Editing a minibinder against a putative pterin-4-alpha-carbinolamine dehydratase

The surface this binder covered was a helix near the start of the target chain, along with the loop and short strand that follow it. The target was a putative pterin-4-alpha-carbinolamine dehydratase from Gammaproteobacteria, possibly just one domain of it, and the binder was a 93-residue minibinder that faced it with a beta sheet. All structures and binding changes here came from computation, and none was observed in an experiment.

Target sequence: MENLKATDNQLLEFIAENQLWSLQENKLHREFVFSDFVTAFGFMAQAALIAERSNHHPEWFNVYKKVVVNLTTHEVGGISNKDFKLAKEMDKIADHIM

Starting binder: MSEEERDREILEEIKEKLIDLFLPAAEVKREENNIVFRFKSKKFEEVEIYILVKGGKFYLVLFEDNRQILAEKLKSEEKAIEVIEKVIEAYLQ

In silico complex, binder last:
């Protein structure tokens, strides 16, 4: 019931199953590159709605077609299931747009 | 035998088949659900190969100085051993 920091095995399983994500600086990292700026913005808008609903928000950066995402859970000092879930939701949005 | 017990036996088999091939070049650490091979190469201070077995599925993750290089699902124990051998050989040549 509490938000728990992911174990090493959970992290390793996740990145092996979800190979577009990687561990960088103890955060889940993915760079999304879209066809144009409007598509990149649309991705961010959809992801923001999901993030707000779950009260869990990404660290991210956008330049033109590119959205750089880093996921972490500050209150546990690392990656948690909230990050795994948001990563998968972002992948679903990107798959529909790309 | 439970699925977890079978996973653990498979990990032990993988360790046994590989440990003598790479000692003393690699540190081998066995954890409940994974094995880690750690070694120093010419280019990197720490290369880590993680092998996980869960529900009969095989996962390999490779790090160079804490940077993820590769993450794969593998088809079998035999394939996992083959990949580990080739990876270690490539770094230690």

At the start, the binder's third and fourth strands lay across target residues N9 to E17, while its fifth strand reached toward Q19, S22 and L23. I compare each variant with the parent sequence, meaning the best design up to that point.

The first variant combined L52E and K73R. Binder L52, on the third strand, had rested against target N9, L12 and E13, and K73, on the fifth, had formed a salt bridge with target E17. According to the prediction, the pair made the binder far worse at holding the target. No reliable bound structure emerged. A carboxylate beside greasy L12 and acidic E13 was a plausible problem, though the two edits could not be separated here.

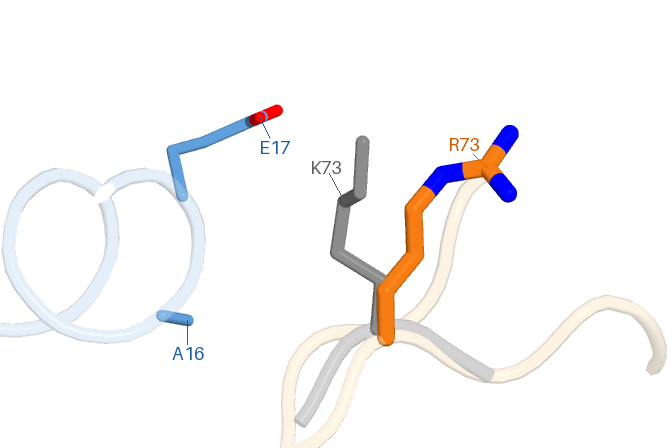
K73R near target A16 and E17, with the variant laid onto the earlier design's pose, the old side chain gray, the new one orange and the target's residues blue. Only one of the repeated predictions is pictured each time, with dashes for its possible hydrogen bonds; the description keeps to bonds found in a majority of the models.

Next came N34S with K73E. N34, on the binder's second strand, had hydrogen-bonded to target N9, and K73 had paired with E17. Relative to the parent sequence, predicted binding stayed about the same. S34 only grazed N9, and E73 only grazed Q19. Binder N33 gained a hydrogen bond to target E13 and binder K54 a salt bridge with E17, while Y59 lost its hydrogen bond to E17 and some packing on N9 and E13 disappeared. Those gains and losses may have canceled.

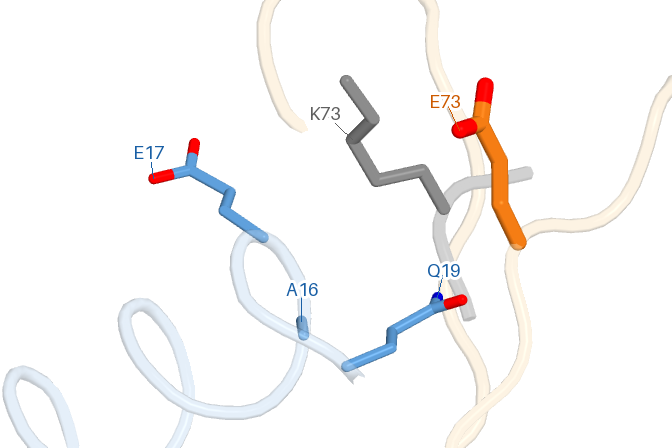
K73E with target A16, E17 and Q19.

Y50I was then paired with K73R. The third-strand tyrosine had lain against target L12, and the lysine against E17. The computed binding outlook was negative, and the binder's placement became uncertain. Isoleucine is hydrophobic but shorter than tyrosine, so it may have covered L12 less well, although the arginine could also have been responsible.

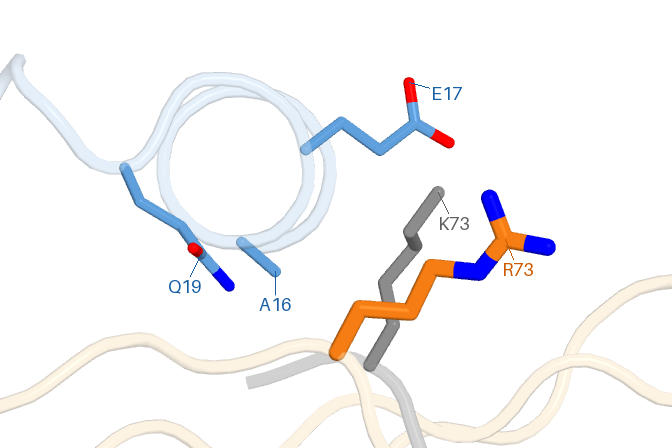
K73R with target A16, E17 and Q19.

Y50N changed only that tyrosine over target L12. Set against the parent sequence, this variant was predicted to bind more weakly. It gave no dependable docking arrangement. With nothing else changed, the likely explanation was that a small polar amide could not replace a broad ring as a partner for leucine.

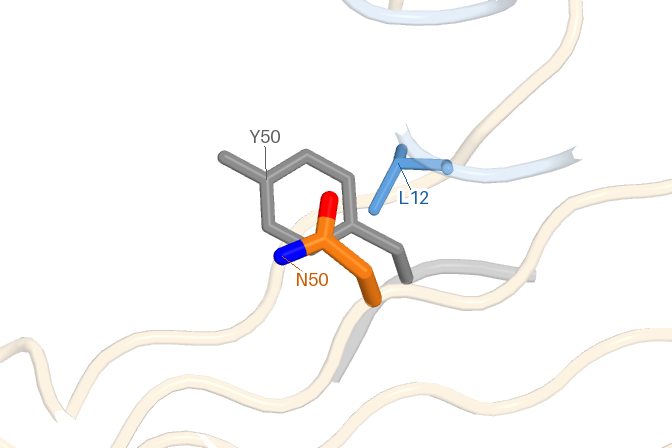
Y50N beside target L12.

Another variant carried L52P and F63Y. L52 had touched target N9, L12 and E13, and F63, on the fourth strand, had contacted L12 and L23. With these edits, the modelled complex seemed more loosely bound, and its geometry was unresolved. Proline lacks the backbone NH used in strand pairing, and tyrosine brings a hydroxyl toward two leucines. Either could have hurt.

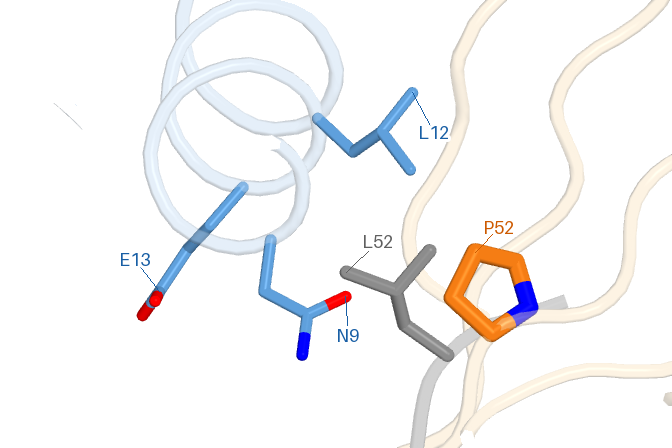
L52P with target N9, L12 and E13.

N34Q and Q68F were tried together. N34 had its hydrogen bond to target N9, while Q68, on the fifth strand, had leaned on I15 and S22 and hydrogen-bonded to the backbone of L23. The pair weakened predicted binding and left no trustworthy complex to inspect. A phenylalanine side chain cannot make that hydrogen bond, which suggested one cause, but the longer residue at 34 might have contributed too.

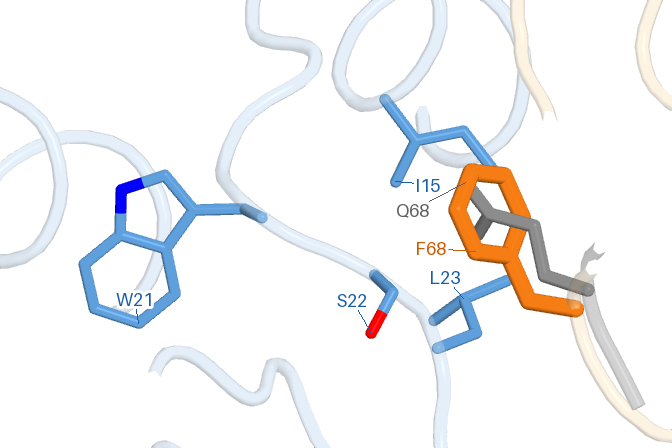
Q68F near target I15, W21, S22 and L23, with the variant laid onto the earlier design's pose.

L52Q with V61L edited neighboring strands. L52 had covered target N9, L12 and E13, and V61 had sat against L12 and I15. The prediction was that the binder held the target far less well. It could not be placed with confidence. Glutamine may have been too polar next to L12, or leucine too bulky for the valine's space.

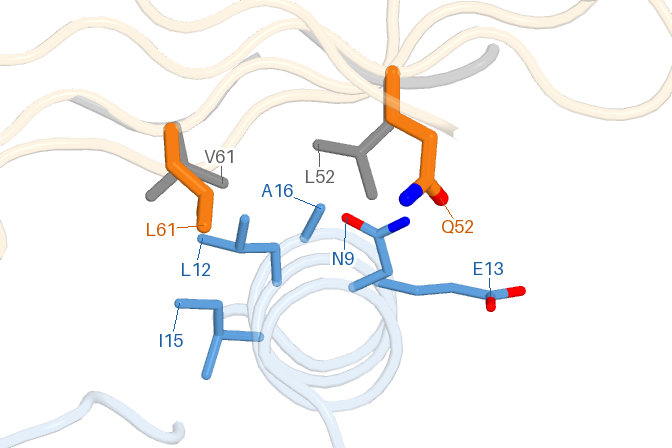
L52Q and V61L near target N9, L12, E13, I15 and A16, with the variant laid onto the earlier design's pose.

N34S was next combined with Y50E, replacing the hydrogen-bond partner of target N9 and the ring over target L12. Compared with the parent sequence, computed binding deteriorated, and no clear binding mode remained. I suspected the glutamate, since it put a charge by a hydrophobic side chain and Y50N had already suggested that this position was sensitive.

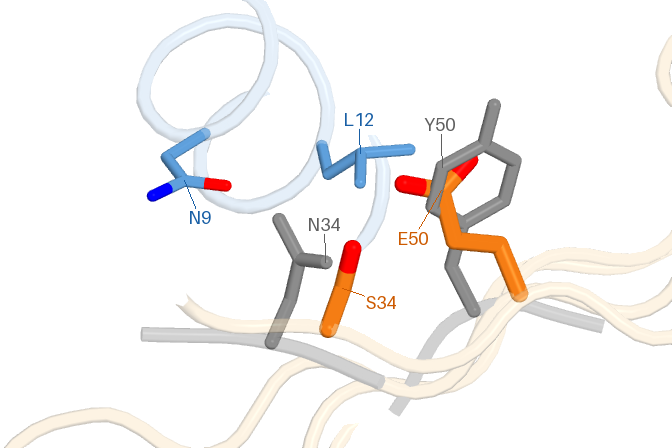
Y50E and N34S with target N9 and L12.

E72D and K73L sat side by side on the fifth strand. E72 had only brushed target A16 and Q19, whereas K73 had made the salt bridge with E17. The predicted outlook for binding was unfavorable, with no settled position for the binder. Leucine cannot pair with a charge, but that was an incomplete explanation, since the K73E variant had also given up this salt bridge and broken even.

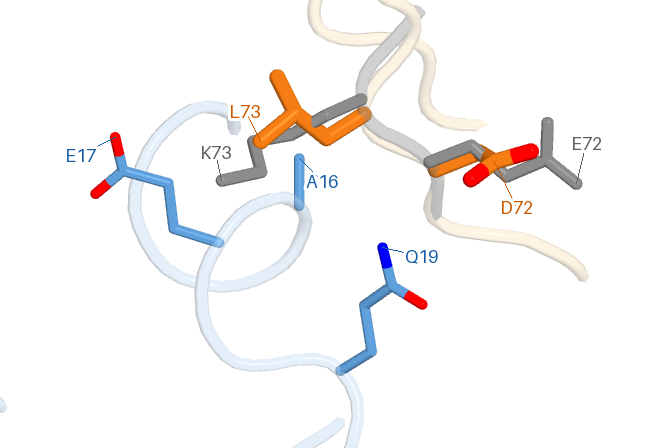
K73L and E72D with target A16, E17 and Q19.

K73R was then tested alone, in place of the lysine paired with target E17. This variant was expected to bind more weakly than the parent sequence, and it produced no convincing complex. Arginine keeps the positive charge, so the original contacts did not explain the loss. The result did mean that K73R could have accounted for some of the decline in both earlier variants containing it.

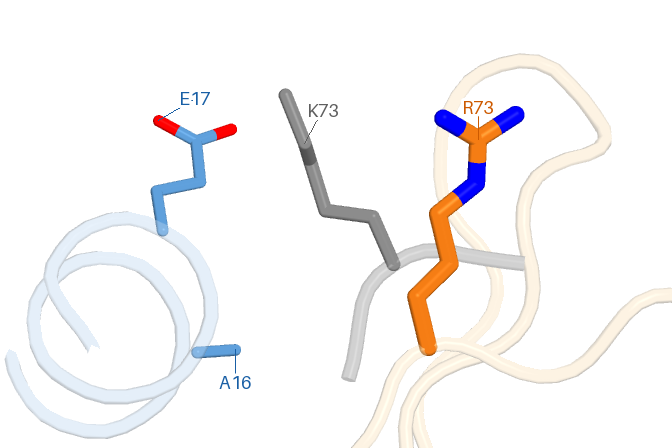
K73R beside target A16 and E17.

N34S was also tested alone, shortening the residue that had hydrogen-bonded to target N9. With this edit, the complex seemed more tightly bound in the prediction, and the variant became the parent sequence. S34 itself made only glancing contact with L12. Elsewhere, binder N33 hydrogen-bonded to target E13, K54 formed a salt bridge with E17, and N66 made a backbone-to-backbone hydrogen bond with E25. L52 left N9, and Y59 left E17. The smaller side chain probably let the binder settle a little differently. In hindsight, K73E appeared to have offset this benefit.

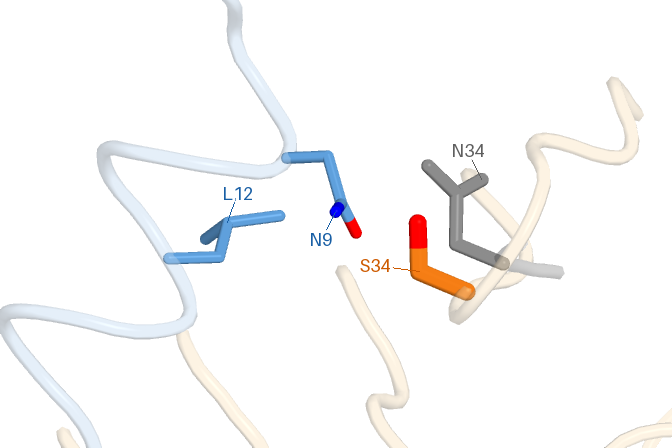
N34S with target N9 and L12.

On that background came N66L and Q68Y. Binder N66, in a loop, had its backbone bond to target E25 and a hydrogen bond to N26. Q68 now lay against S22 and L23, hydrogen-bonding to the L23 backbone through both its own backbone and its side chain, and to Q24 through its backbone. The edits greatly weakened predicted binding, and no credible bound arrangement was found. Swapping both amides for greasier groups plausibly disrupted this polar network along the target's strand.

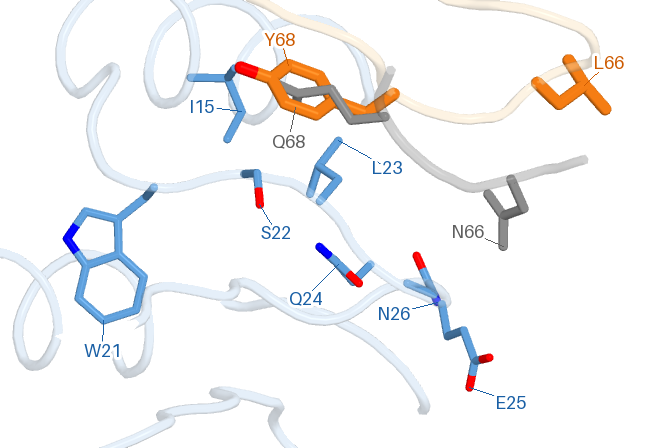
Q68Y and N66L with target I15 and the stretch from W21 to N26.

I10T was paired with A71L. I10, in the binder's first helix, had no steady contact with the target, and A71, on the fifth strand, had only just reached target I15 and Q19. According to the prediction, this binder was far better at holding the target, and both edits were carried forward. L71 packed against I15 and Q19, and binder V61 regained its packing on I15, although K54 lost its salt bridge with E17. T10 stayed out of the interface. Leucine filling the space over I15 was the likeliest reason, but neither edit was tested alone.

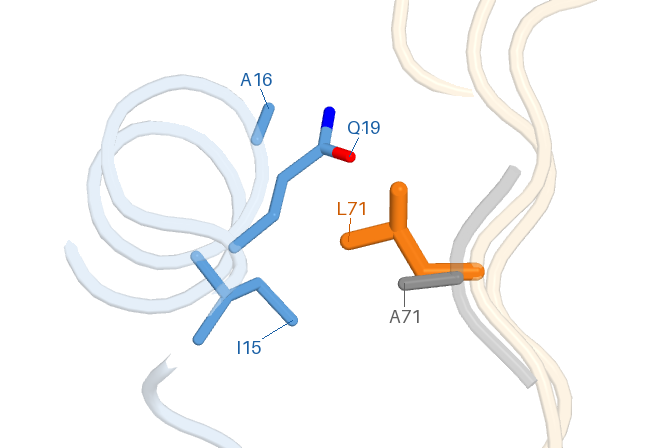
A71L with target I15, A16 and Q19.

N66S replaced the loop asparagine that had rested on target E25, bonded to its backbone and hydrogen-bonded to N26. Predicted binding was essentially unchanged, and the parent sequence was kept. Serine preserved the backbone bond but lost the other contacts, suggesting that the main chain mattered more here than the amide.

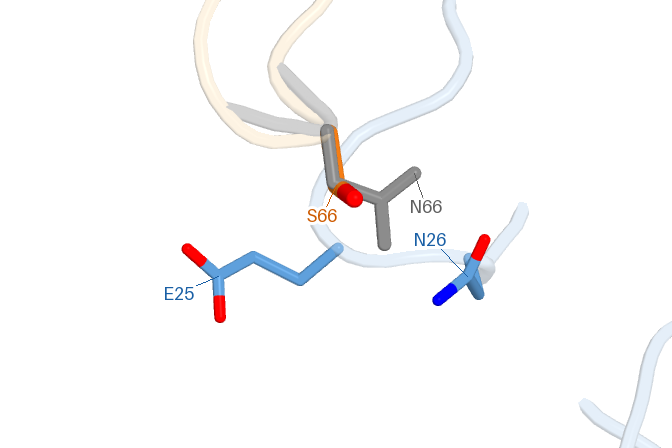
N66S with target E25 and N26.

Y50Q and L71R came as a pair. Y50 by now hydrogen-bonded to target D8 as well as covering L12, and L71 sat on I15 and Q19. The computed binding outlook was strongly negative, and the binder had no well-defined placement. Both edits put polar or charged groups where hydrophobic surfaces had met, so either or both could have been at fault.

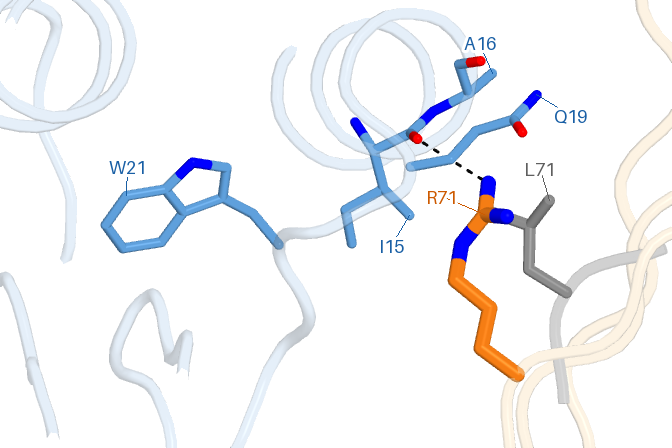
L71R with target I15, A16, Q19 and W21.

Q68M and L71M put methionines in place of the glutamine bonded along target L23 and Q24 and the leucine on I15 and Q19. Versus the parent sequence, the variant was predicted to bind far more weakly. There was no reliable structure to read contacts from. Methionine cannot stand in for glutamine's hydrogen-bonding amide, and it may also have been too flexible to fill the leucine's place.

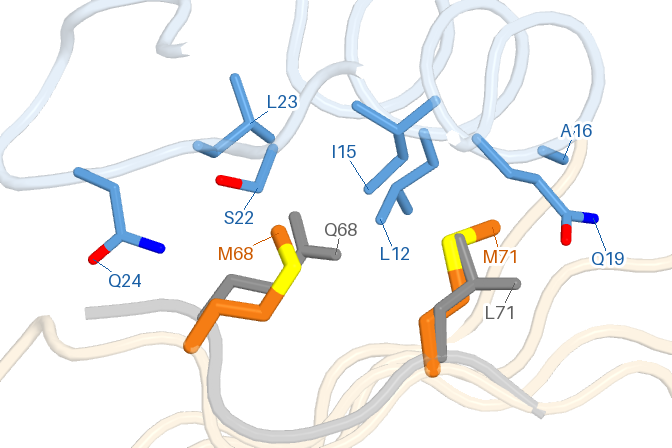
Q68M and L71M near target I15, Q19, S22, L23 and Q24, with the variant laid onto the earlier design's pose.

E32T accompanied Q68N. Binder E32, in a loop, had only skimmed target N9, while Q68 had its hydrogen bonds along the target's strand. With these edits, the modelled complex seemed much more loosely bound, and its arrangement was uncertain. Asparagine keeps the amide but is one carbon shorter, so it may have fallen short of the L23 backbone. An effect of E32T could not be excluded.

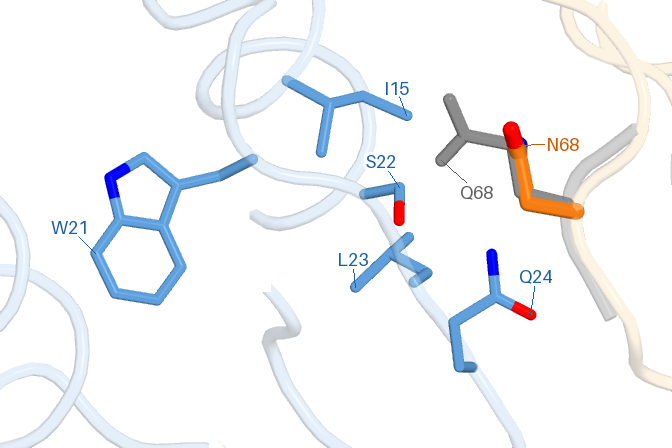
Q68N near target I15 and W21 to Q24, with the variant laid onto the earlier design's pose.

A25K and E31D both changed binder loops. A25 had no lasting target contact, and E31 had sat close to the like charge of target D8. The pair improved predicted binding and was carried forward. K25 still made no steady contact, and D31 lightly touched N9. The shorter acid may have eased repulsion from D8, though the lysine's share was not isolated.

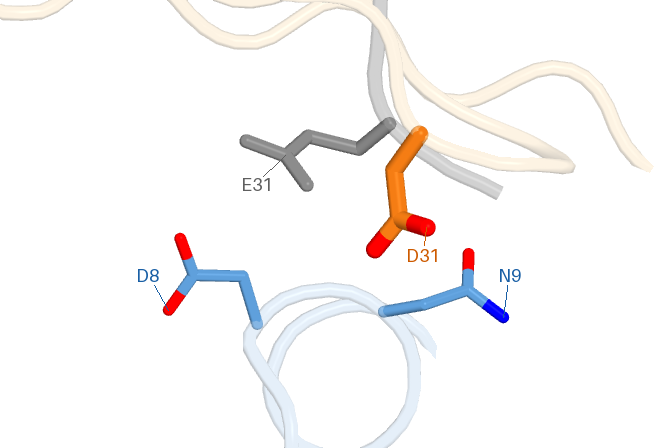
E31D with target D8 and N9.

That variant was the best overall. It carried I10T, A25K, E31D, N34S and A71L, and was predicted to bind far better than the starting design, with a confidently modelled interface.

Final binder: MSEEERDRETLEEIKEKLIDLFLPKAEVKRDENSIVFRFKSKKFEEVEIYILVKGGKFYLVLFEDNRQILLEKLKSEEKAIEVIEKVIEAYLQ

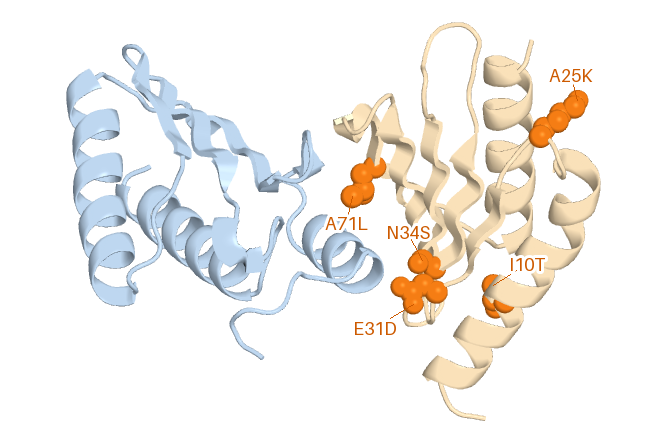
The whole final complex, with the target pale blue, the binder pale orange and the side chains that differ from the start as orange spheres.

What the predictions favored for this target was hydrophobic cover over L12, I15 and L23, bordered by well-placed polar groups. On the binder, that meant tyrosine at 50 to cover L12 and hydrogen-bond to D8, leucine at 52 and valine at 61 against the helix, phenylalanine at 63 on L23, and leucine at 71 on I15 and Q19. Along the target's strand, they favored glutamine at 68 and a backbone hydrogen bond from position 66, where asparagine and serine did about equally well. Around the edge, the final model had binder N33 and K54 engaging target E13, and R67 forming a salt bridge with E25. A small serine was preferred at 34, and possibly a shorter acid at 31 near D8.

The predictions argued against small polar or charged replacements for Y50, and against arginine at 73 despite its matching charge. Every variant that replaced L52 or Q68 also fared worse, so I would leave those alone, bearing in mind that each of those variants carried a second edit.